The target is an ATPase from Devosia, possibly a single domain of it.

Target sequence: MNETSFTTAFTVDQSPEAAFAAITDPRAWWSGEFEGGTKKLGDVFSYRYQDFHYSKQVVTELVPNKRVAWQVVEGTLSFVEDKTEWVGTTIIFDIGLKDGKTEVVFTHEGIAPSVECYDTCSDAWTSLIQGSLKQLIQSGKTELIELAAPAV

Starting minibinder: NKMKDEELREIDRQLPIVRSQIRTVFDALMNGDSENSEELQIRFKELFKIKRELKKLRSEVESQ

Predicted structure:
């Protein structure tokens, strides 16, 4: 079945660096309980939201200011028949330029219309990405303050 | 086929309603209504099952 995986995109006035910093700090925008590191290639982190969602991700791609990818290696959704349908899917953020602004393109590769959670997962992702993540970047809180380290 | 088209149309009318009900229950759960949390979780799973059954029926009708 050749279906399009869920994707959504936004632009912001802030830098690609600010977007990258926000994306690699999902504790700040993906509401739920986290364990593990999220900022280094090969980091493993888990996400839990009440009794509905557990997932464990590995940071499989981390290209500074350009791309972040997480492969889902464990997961349980309590409300679907195939409770492990997230396993083997990939969560991808691509950072680029569009019309002189920073563009973030979010894709959850493997979550397509035939997947049982698609409608609910798409609604939840849209709220998180277009709301929480975008607003975090727009707040300016993830702009990097370049601090010159003393030469030693 | 007119009869097939009418059955598909009715299923396609019902699916958005069930999706909207799922969204409403999900939003209520996310807003932390702890007094009704168990009932809302049961309702959420029931609505997913109804949606699953509607999609299965749609596939069966479409293949007739």
């Amino acid at each position: 079945m050749n279906e399009t995986s869920f994707t959504t995109a936004f632009t912001v006035d802030q830098s690609p660096e600010a977007a990258f910093a926000a994306i690699t700090d999902p504790r700040a925008w993906w509401s739920g309980e986290f364990e593990g590191g999220t900022k280094k290639l090969g980091d493993v982190f888990s996400y839990r939201y009440q009794d509905f969602h557990y997932s464990k991700q590995v940071v499989t791609e981390l290209v500074p200011n350009k791309r972040v990818a997480w492969q889902v290696v464990e997961g349980t959704l309590s409300f679907v028949e195939d409770k492990t349908e997230w396993v083997g899917t990939t969560i991808i953020f691509d950072i680029g330029l569009k019309d002189g602004k920073t563009e973030v393109v979010f894709t959850h590769e493997g979550i397509a219309p035939s997947v049982e959670c698609y409608d609910t997962c798409s609604d939840a992702w849209t709220s998180l990405i277009q709301g929480s993540l975008k607003q975090l970047i727009q707040s300016g809180k993830t702009e990097l303050i370049e601090l010159a380290a003393p030469a030693v | 086929n007119k009869m097939k088209d009418e059955e598909l149309r009715e299923i396609d009318r019902q699916l958005p309603i069930v999706r909207s009900q799922i969204r409403t229950v999900f939003d209520a759960l996310m807003n932390g209504d702890s007094e009704n949390s168990e009932e809302l979780q049961i309702r959420f799973k029931e609505l997913f099952k109804i949606k699953r059954e509607l999609k299965k029926l749609r596939s069966e009708v479409e293949s007739q």

All structures and binding effects here are predictions rather than measurements, and they may be mistaken.

The first mutant combines R19→N, I22→Y, Q41→F and K45→T in the binder. R19 forms a salt bridge with target D119, I22 grazes target T120, Q41 rests on target F52, and K45 pairs with target D51 while lying against S78 and F79. It scores far below the starting design, which remains the template. No reliable pose emerges, and the loss cannot be assigned to any one mutation.

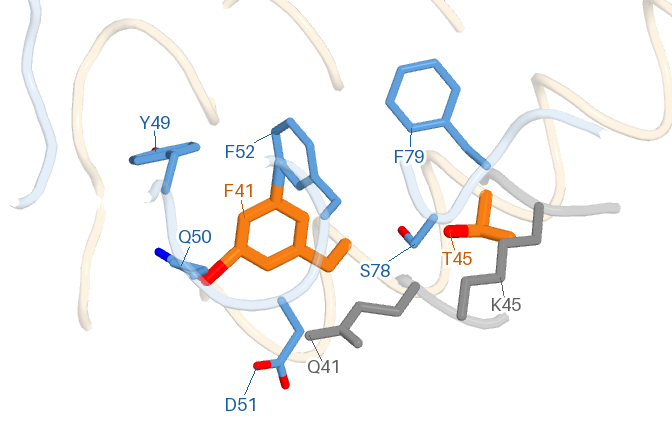
Q41→F and K45→T near target D51, F52, S78 and F79, with old side chains in gray, new ones in orange and target residues in blue. Throughout, dashed lines are the polar contacts of just the one model drawn; the text counts only contacts that most of the models share.

R52→N changes a second-helix arginine that leans on target E81 and E116 and forms a salt bridge with the latter. Computed binding drops sharply, and the binder has no dependable placement. Asparagine is short and neutral, so it probably can neither reach these glutamates nor complement their charge.

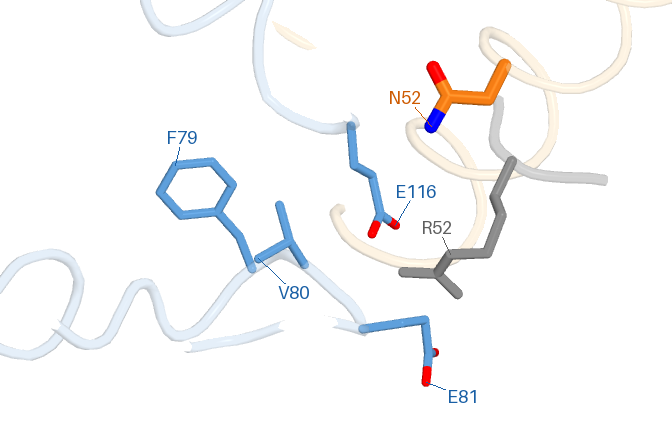
R52→N beside target E81 and E116.

K45→E reverses the charge of the lysine that pairs with target D51 and lies against S78 and F79. The mutant is superior by the score and becomes the template. E45 keeps both packing contacts and hydrogen-bonds to S78. That bond seems to be worth more than the lost salt bridge, even with an aspartate nearby.

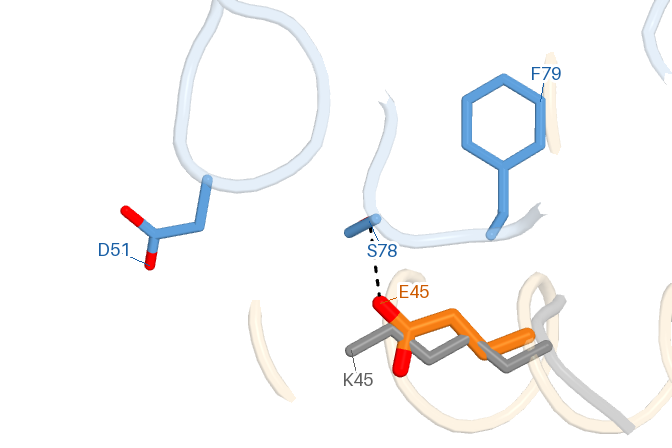
K45→E with target D51, S78 and F79.

Next come F26→M and R52→L. In this template, F26 on the first helix sits against target F52, T120 and A124, while R52 contacts target E81, pairs with E116 and hydrogen-bonds to the F79 backbone. The pair scores far below the template and gives no convincing pose. Leucine can make neither of arginine's polar bonds, which may be explanation enough, though the methionine could contribute.

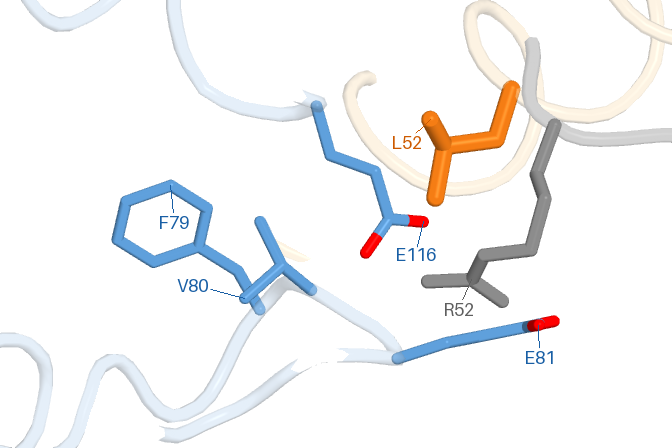
R52→L near target F79, E81 and E116.

K56→G removes a second-helix lysine that forms a salt bridge with target E81. Computed binding is essentially unchanged, and the template keeps K56. Glycine makes no lasting contact, so this ion pair appears dispensable, perhaps because water competes well for it.

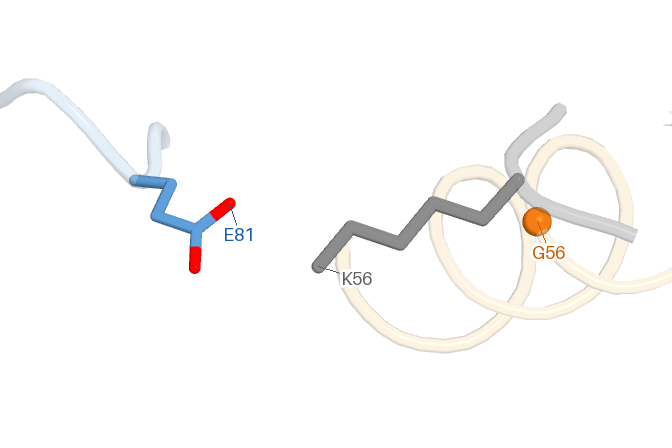
K56→G next to target E81.

R52→I puts a branched hydrophobic residue in place of the arginine that engages target F79, E81 and E116. By the score it is greatly inferior, with no trustworthy pose. Since both a polar and a nonpolar replacement fail on their own, the site likely needs arginine's length, charge and hydrogen-bond donors.

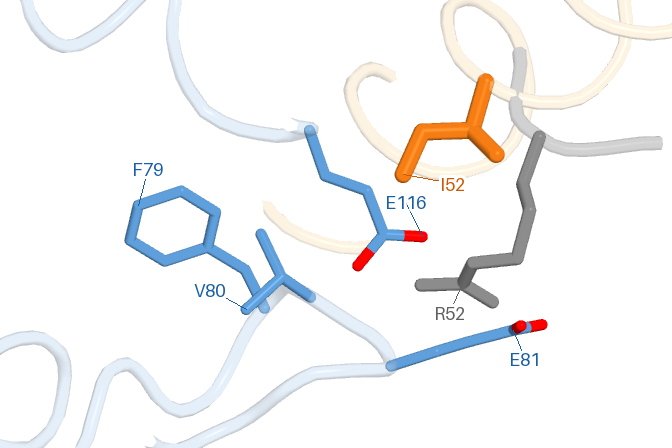
R52→I among target F79, V80, E81 and E116.

On the first helix, R23→L replaces the salt-bridge partner of target D123. Computed binding goes down. Leucine still lies against D123 but offers its charge nothing. Binder R19 and K51 gain contacts with target D119, while Q41 loses its hold on target D51 and E45 leaves F79. The missing ion pair is the simplest explanation, though these shifts may share in it.

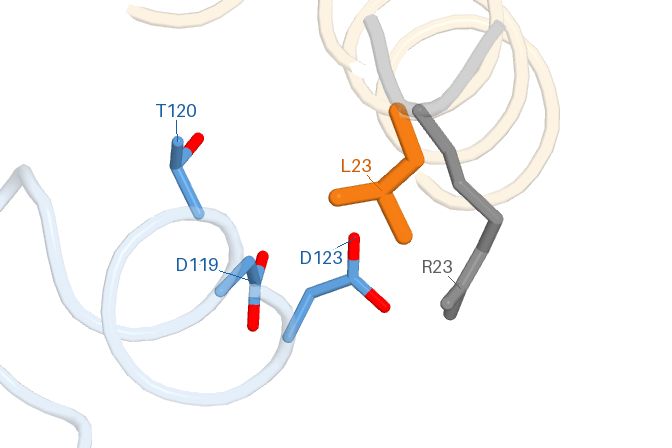
R23→L with target D119, T120 and D123.

F26→Y is paired with E60→A. The phenylalanine contacts target F52, T120 and A124, and the glutamate has no persistent partner. This mutant scores about level with the template and is not carried forward. Y26 retains F52 and A124 but not T120, and A60 stays clear of the target. The site seems to have room for a hydroxyl.

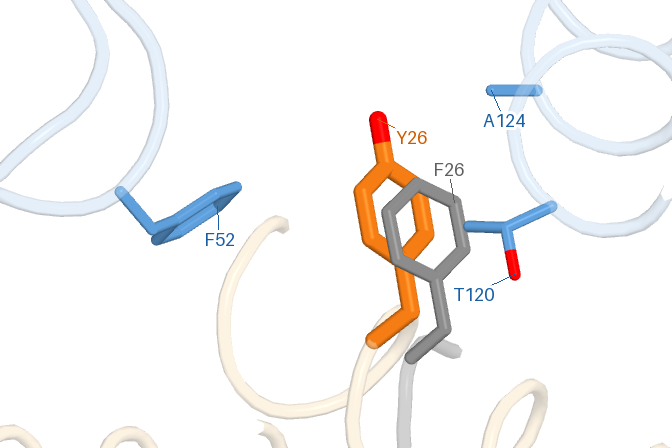
F26→Y against target F52, T120 and A124.

E45→R restores a positive charge where glutamate hydrogen-bonds to target S78 and lies against S78 and F79. The result is inferior by the score. Arginine only skims target D51, F52, S78 and F79, and binder Q41 trades its D51 contacts for a hydrogen bond to target Q50. With both lysine and arginine trailing glutamate, a good fit to S78 probably matters more here than a charge opposite to D51.

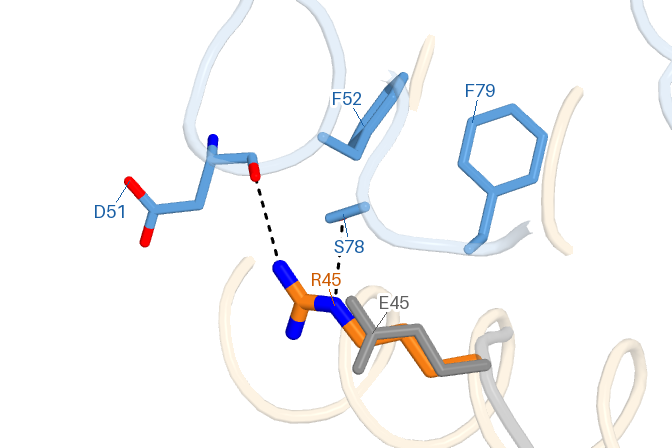
E45→R near target D51, F52, S78 and F79.

The next mutant carries F26→M, Q41→R, E45→S and R52→P. F26 covers target F52, T120 and A124; Q41 hydrogen-bonds to the target's D51 backbone and S78; E45 also bonds to S78; and R52 holds F79, E81 and E116. Computed binding falls steeply, leaving no credible pose. Losing R52 could suffice, and proline may also distort the helix, but the individual effects are not separable.

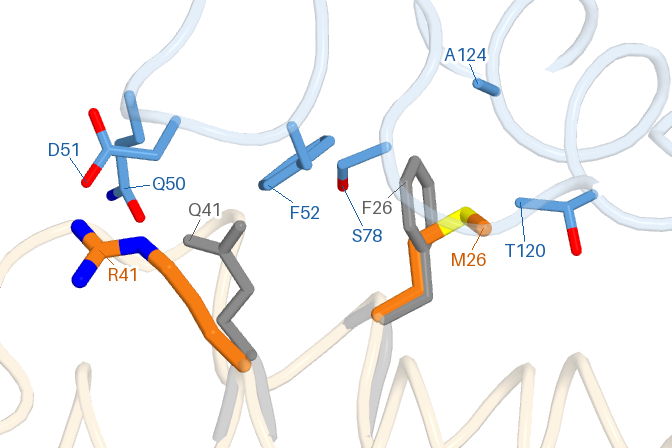
Q41→R and F26→M laid onto the template's pose, near target D51, F52, S78, T120 and A124.

E45→S and R52→Y together alter the residue bonded to target S78 and the one paired with target E116. The mutant scores far below the template and cannot be placed with confidence. Tyrosine is large and can donate a hydrogen bond, but it has no positive charge, in keeping with the other losses at position 52. The serine's share is unknown.

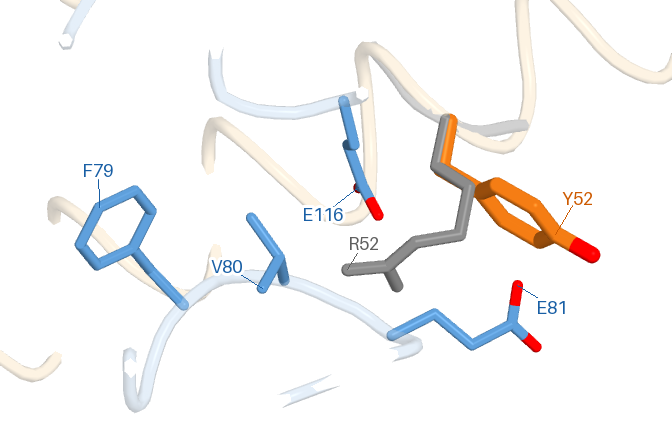
R52→Y laid onto the template's pose, beside target F79, E81 and E116.

R23→L returns with L29→I. R23 pairs with target D123, while L29 rests on target F52 and makes a backbone hydrogen bond to Y49. Computed binding declines. I29 preserves both contacts, L23 merely lies against D123, and binder Q41 again lets go of target D51. This resembles R23→L alone, so the isoleucine need not be the cause.

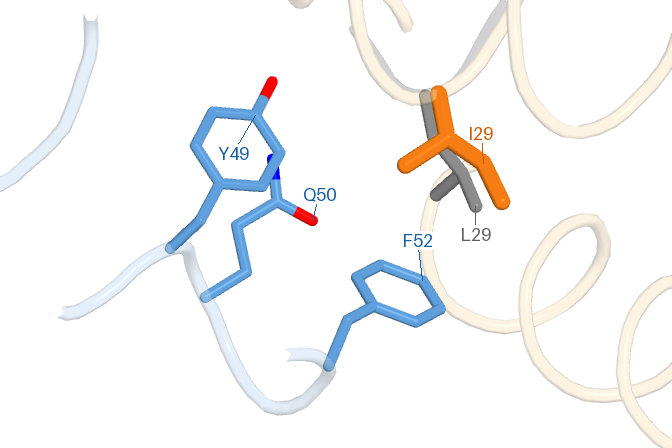
L29→I with target Y49, Q50 and F52.

Another mutant combines R19→N, N31→S, S37→P and F44→L. R19 pairs with target D119, N31 has no regular contact, S37 brushes target Q50, and F44 sits on target F79 and T120. It scores above the template and replaces it. N19 makes no lasting contact, but binder K51 now pairs with D119. Binder S31 and P37 lightly touch target Y49 and Q50, respectively, L44 keeps only F79, and the L29 backbone gains a hydrogen bond to Q50. Binder F48 loses target T120, and R52 loses its bond to the F79 backbone. The contacts do not clearly explain the gain, though they suggest that R19 and a ring at position 44 are both expendable.

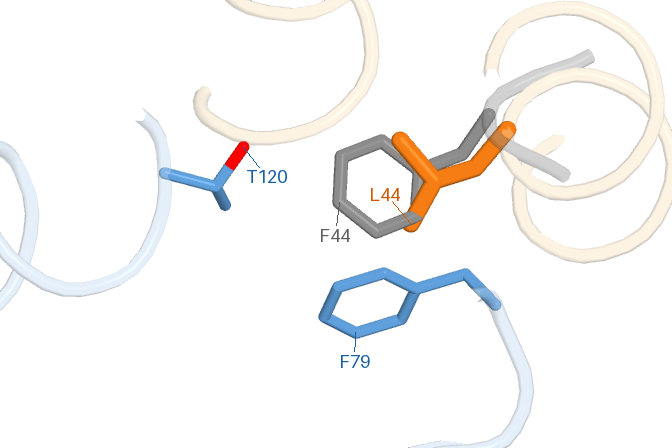
F44→L near target F79 and T120.

F26→Y is now combined with E38→K. Here F26 contacts target F52, F79, T120 and A124, and E38 has no stable partner. Computed binding goes up, and both mutations enter the template. Y26 keeps all four contacts, K38 just reaches target D51, and binder R52 regains its bond to the F79 backbone. Swapping a negative charge for a positive one near D51 may help, as may the tyrosine in this new setting, but neither is tested alone.

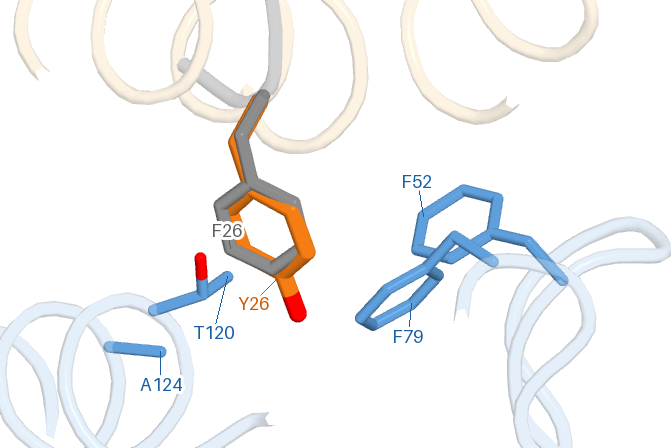
F26→Y with target F52, F79, T120 and A124.

Y26→L, G32→I, P37→N and R52→D come together. Y26 spans target F52, F79, T120 and A124, the loop residue G32 grazes target Y49, P37 grazes Q50, and R52 engages F79, E81 and E116. The mutant is far inferior by the score, with no reliable pose. Aspartate at position 52 would face two glutamates, making repulsion a likely contributor, although the other mutations may also cost something.

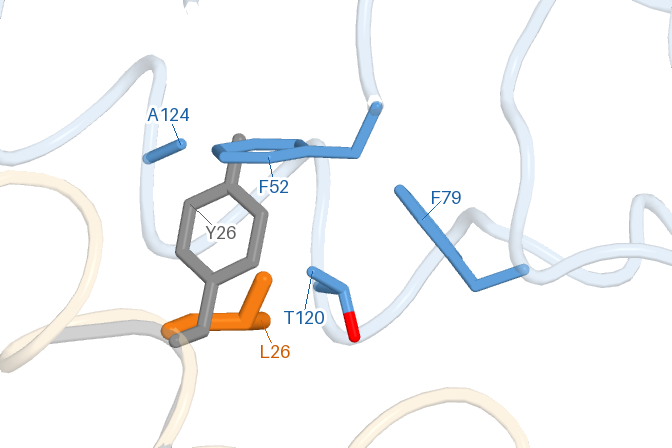
Y26→L laid onto the template's pose, near target F52, F79, T120 and A124.

L29→I and K38→R are both conservative mutations. L29 contacts target Y49 and F52, and K38 lightly touches target D51. Together they score below the template. I29 keeps its contacts and adds side-chain contact with Y49, but R38 has no consistent partner, and binder Y26 and R52 both lose their contacts with target F79. A small shift around F79 may be responsible, and either mutation could cause it.

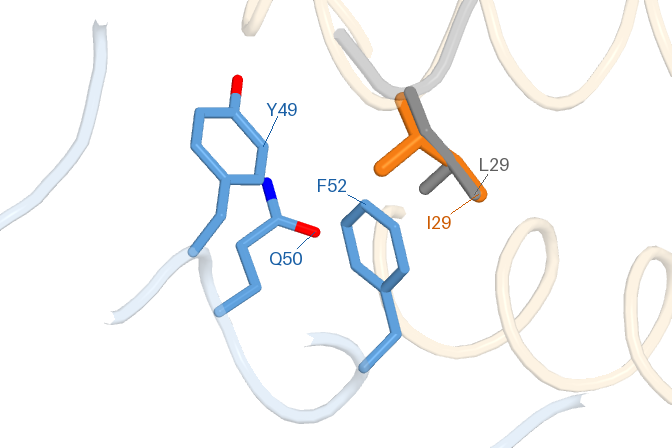
L29→I beside target Y49, Q50 and F52.

The next combination is R23→F, S31→H, K38→Y and K51→R. Binder R23 and K51 form salt bridges with target D123 and D119, respectively, while S31 and K38 skim target Y49 and D51. Computed binding goes down by a wide margin, and the pose is uncertain. Losing the D123 bridge plausibly contributes, as with leucine at position 23, but this larger drop cannot be pinned on one mutation.

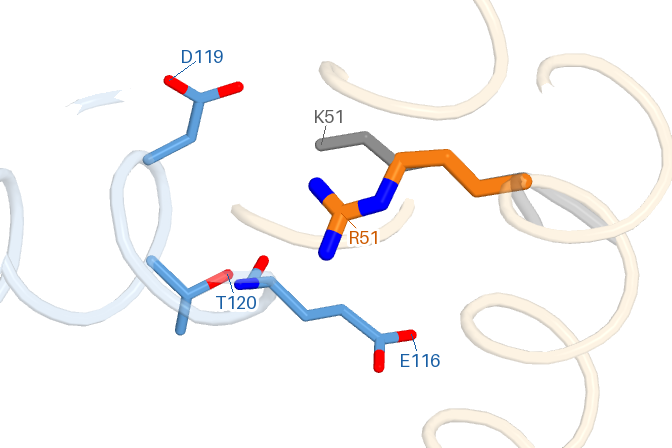
K51→R laid onto the template's pose, with target E116, D119 and T120.

Y26→H changes the ring that lies across target F52, F79, T120 and A124. By the score, this mutant is inferior. Histidine retains only T120, and binder R52 loses its hydrogen bond to the F79 backbone. The smaller, more polar ring probably covers this largely hydrophobic patch less well than tyrosine does.

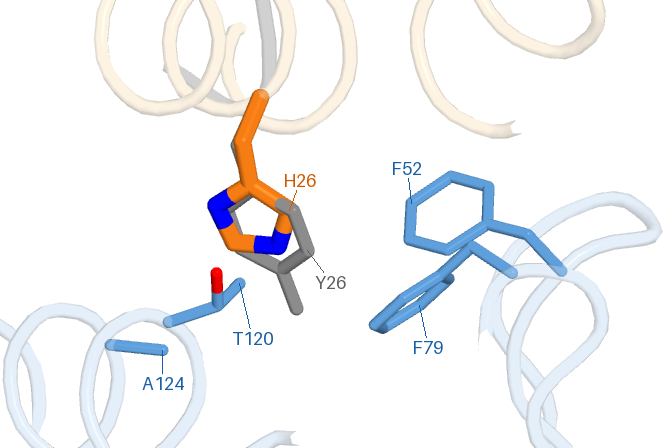
Y26→H against target F52, F79, T120 and A124.

F48→Q replaces the second-helix phenylalanine that nestles against target F79, V80, E116 and T120. It scores far below the template, and no dependable pose remains. A flexible, polar amide presumably cannot replace the broad nonpolar face of the ring, which marks F48 as a likely anchor.

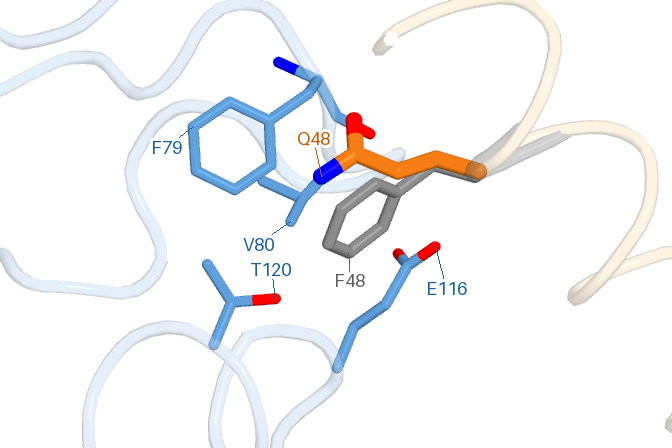
F48→Q laid onto the template's pose, among target F79, V80, E116 and T120.

The best design overall is the template that carries R19→N, F26→Y, N31→S, S37→P, E38→K, F44→L and K45→E. It scores far above the starting design, and its interface is predicted with confidence.

Final minibinder: NKMKDEELREIDRQLPIVNSQIRTVYDALMSGDSENPKELQIRLEELFKIKRELKKLRSEVESQ

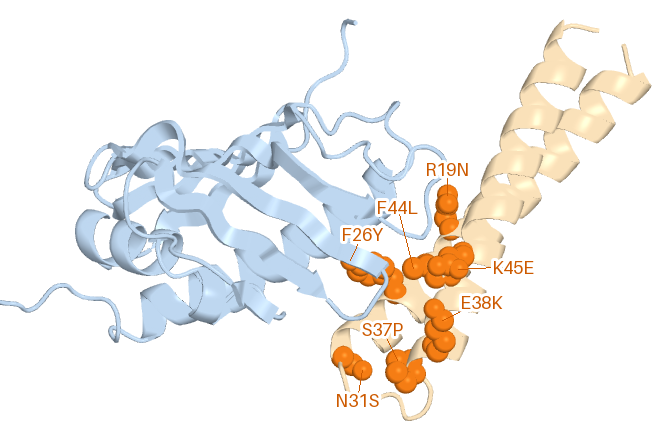
The final complex, with the target in pale blue, the binder in pale orange and side chains that differ from the start as orange spheres.

Against this target, the predictions favor a hydrophobic center bordered by specific polar contacts. Binder position 48 suits phenylalanine, set against target F79, V80, E116 and T120. Position 26 suits tyrosine or phenylalanine, spanning target F52, F79, T120 and A124. Leucine serves at position 44, next to F79, while L29 and M30 rest on target F52 and hydrogen-bond through the backbone to Y49.

Among the polar contacts, arginine at binder position 52 stands out. It reaches target E81, E116 and the F79 backbone, and every mutant lacking it scores far lower. The predictions also favor arginine at position 23 for target D123, and the best design keeps K51 opposite D119. Near target S78 they favor hydrogen-bonding partners, with glutamate at position 45 and Q41 also reaching the D51 backbone.

The changes to avoid are replacing R52, putting a hydrophobic residue at 23, returning a positive charge to 45, and using smaller polar side chains at 26 or 48. Not every acidic target residue needs a cation of its own: the salt bridges from binder R19, K45 and K56 can each be given up in a design whose predicted binding is as good or better.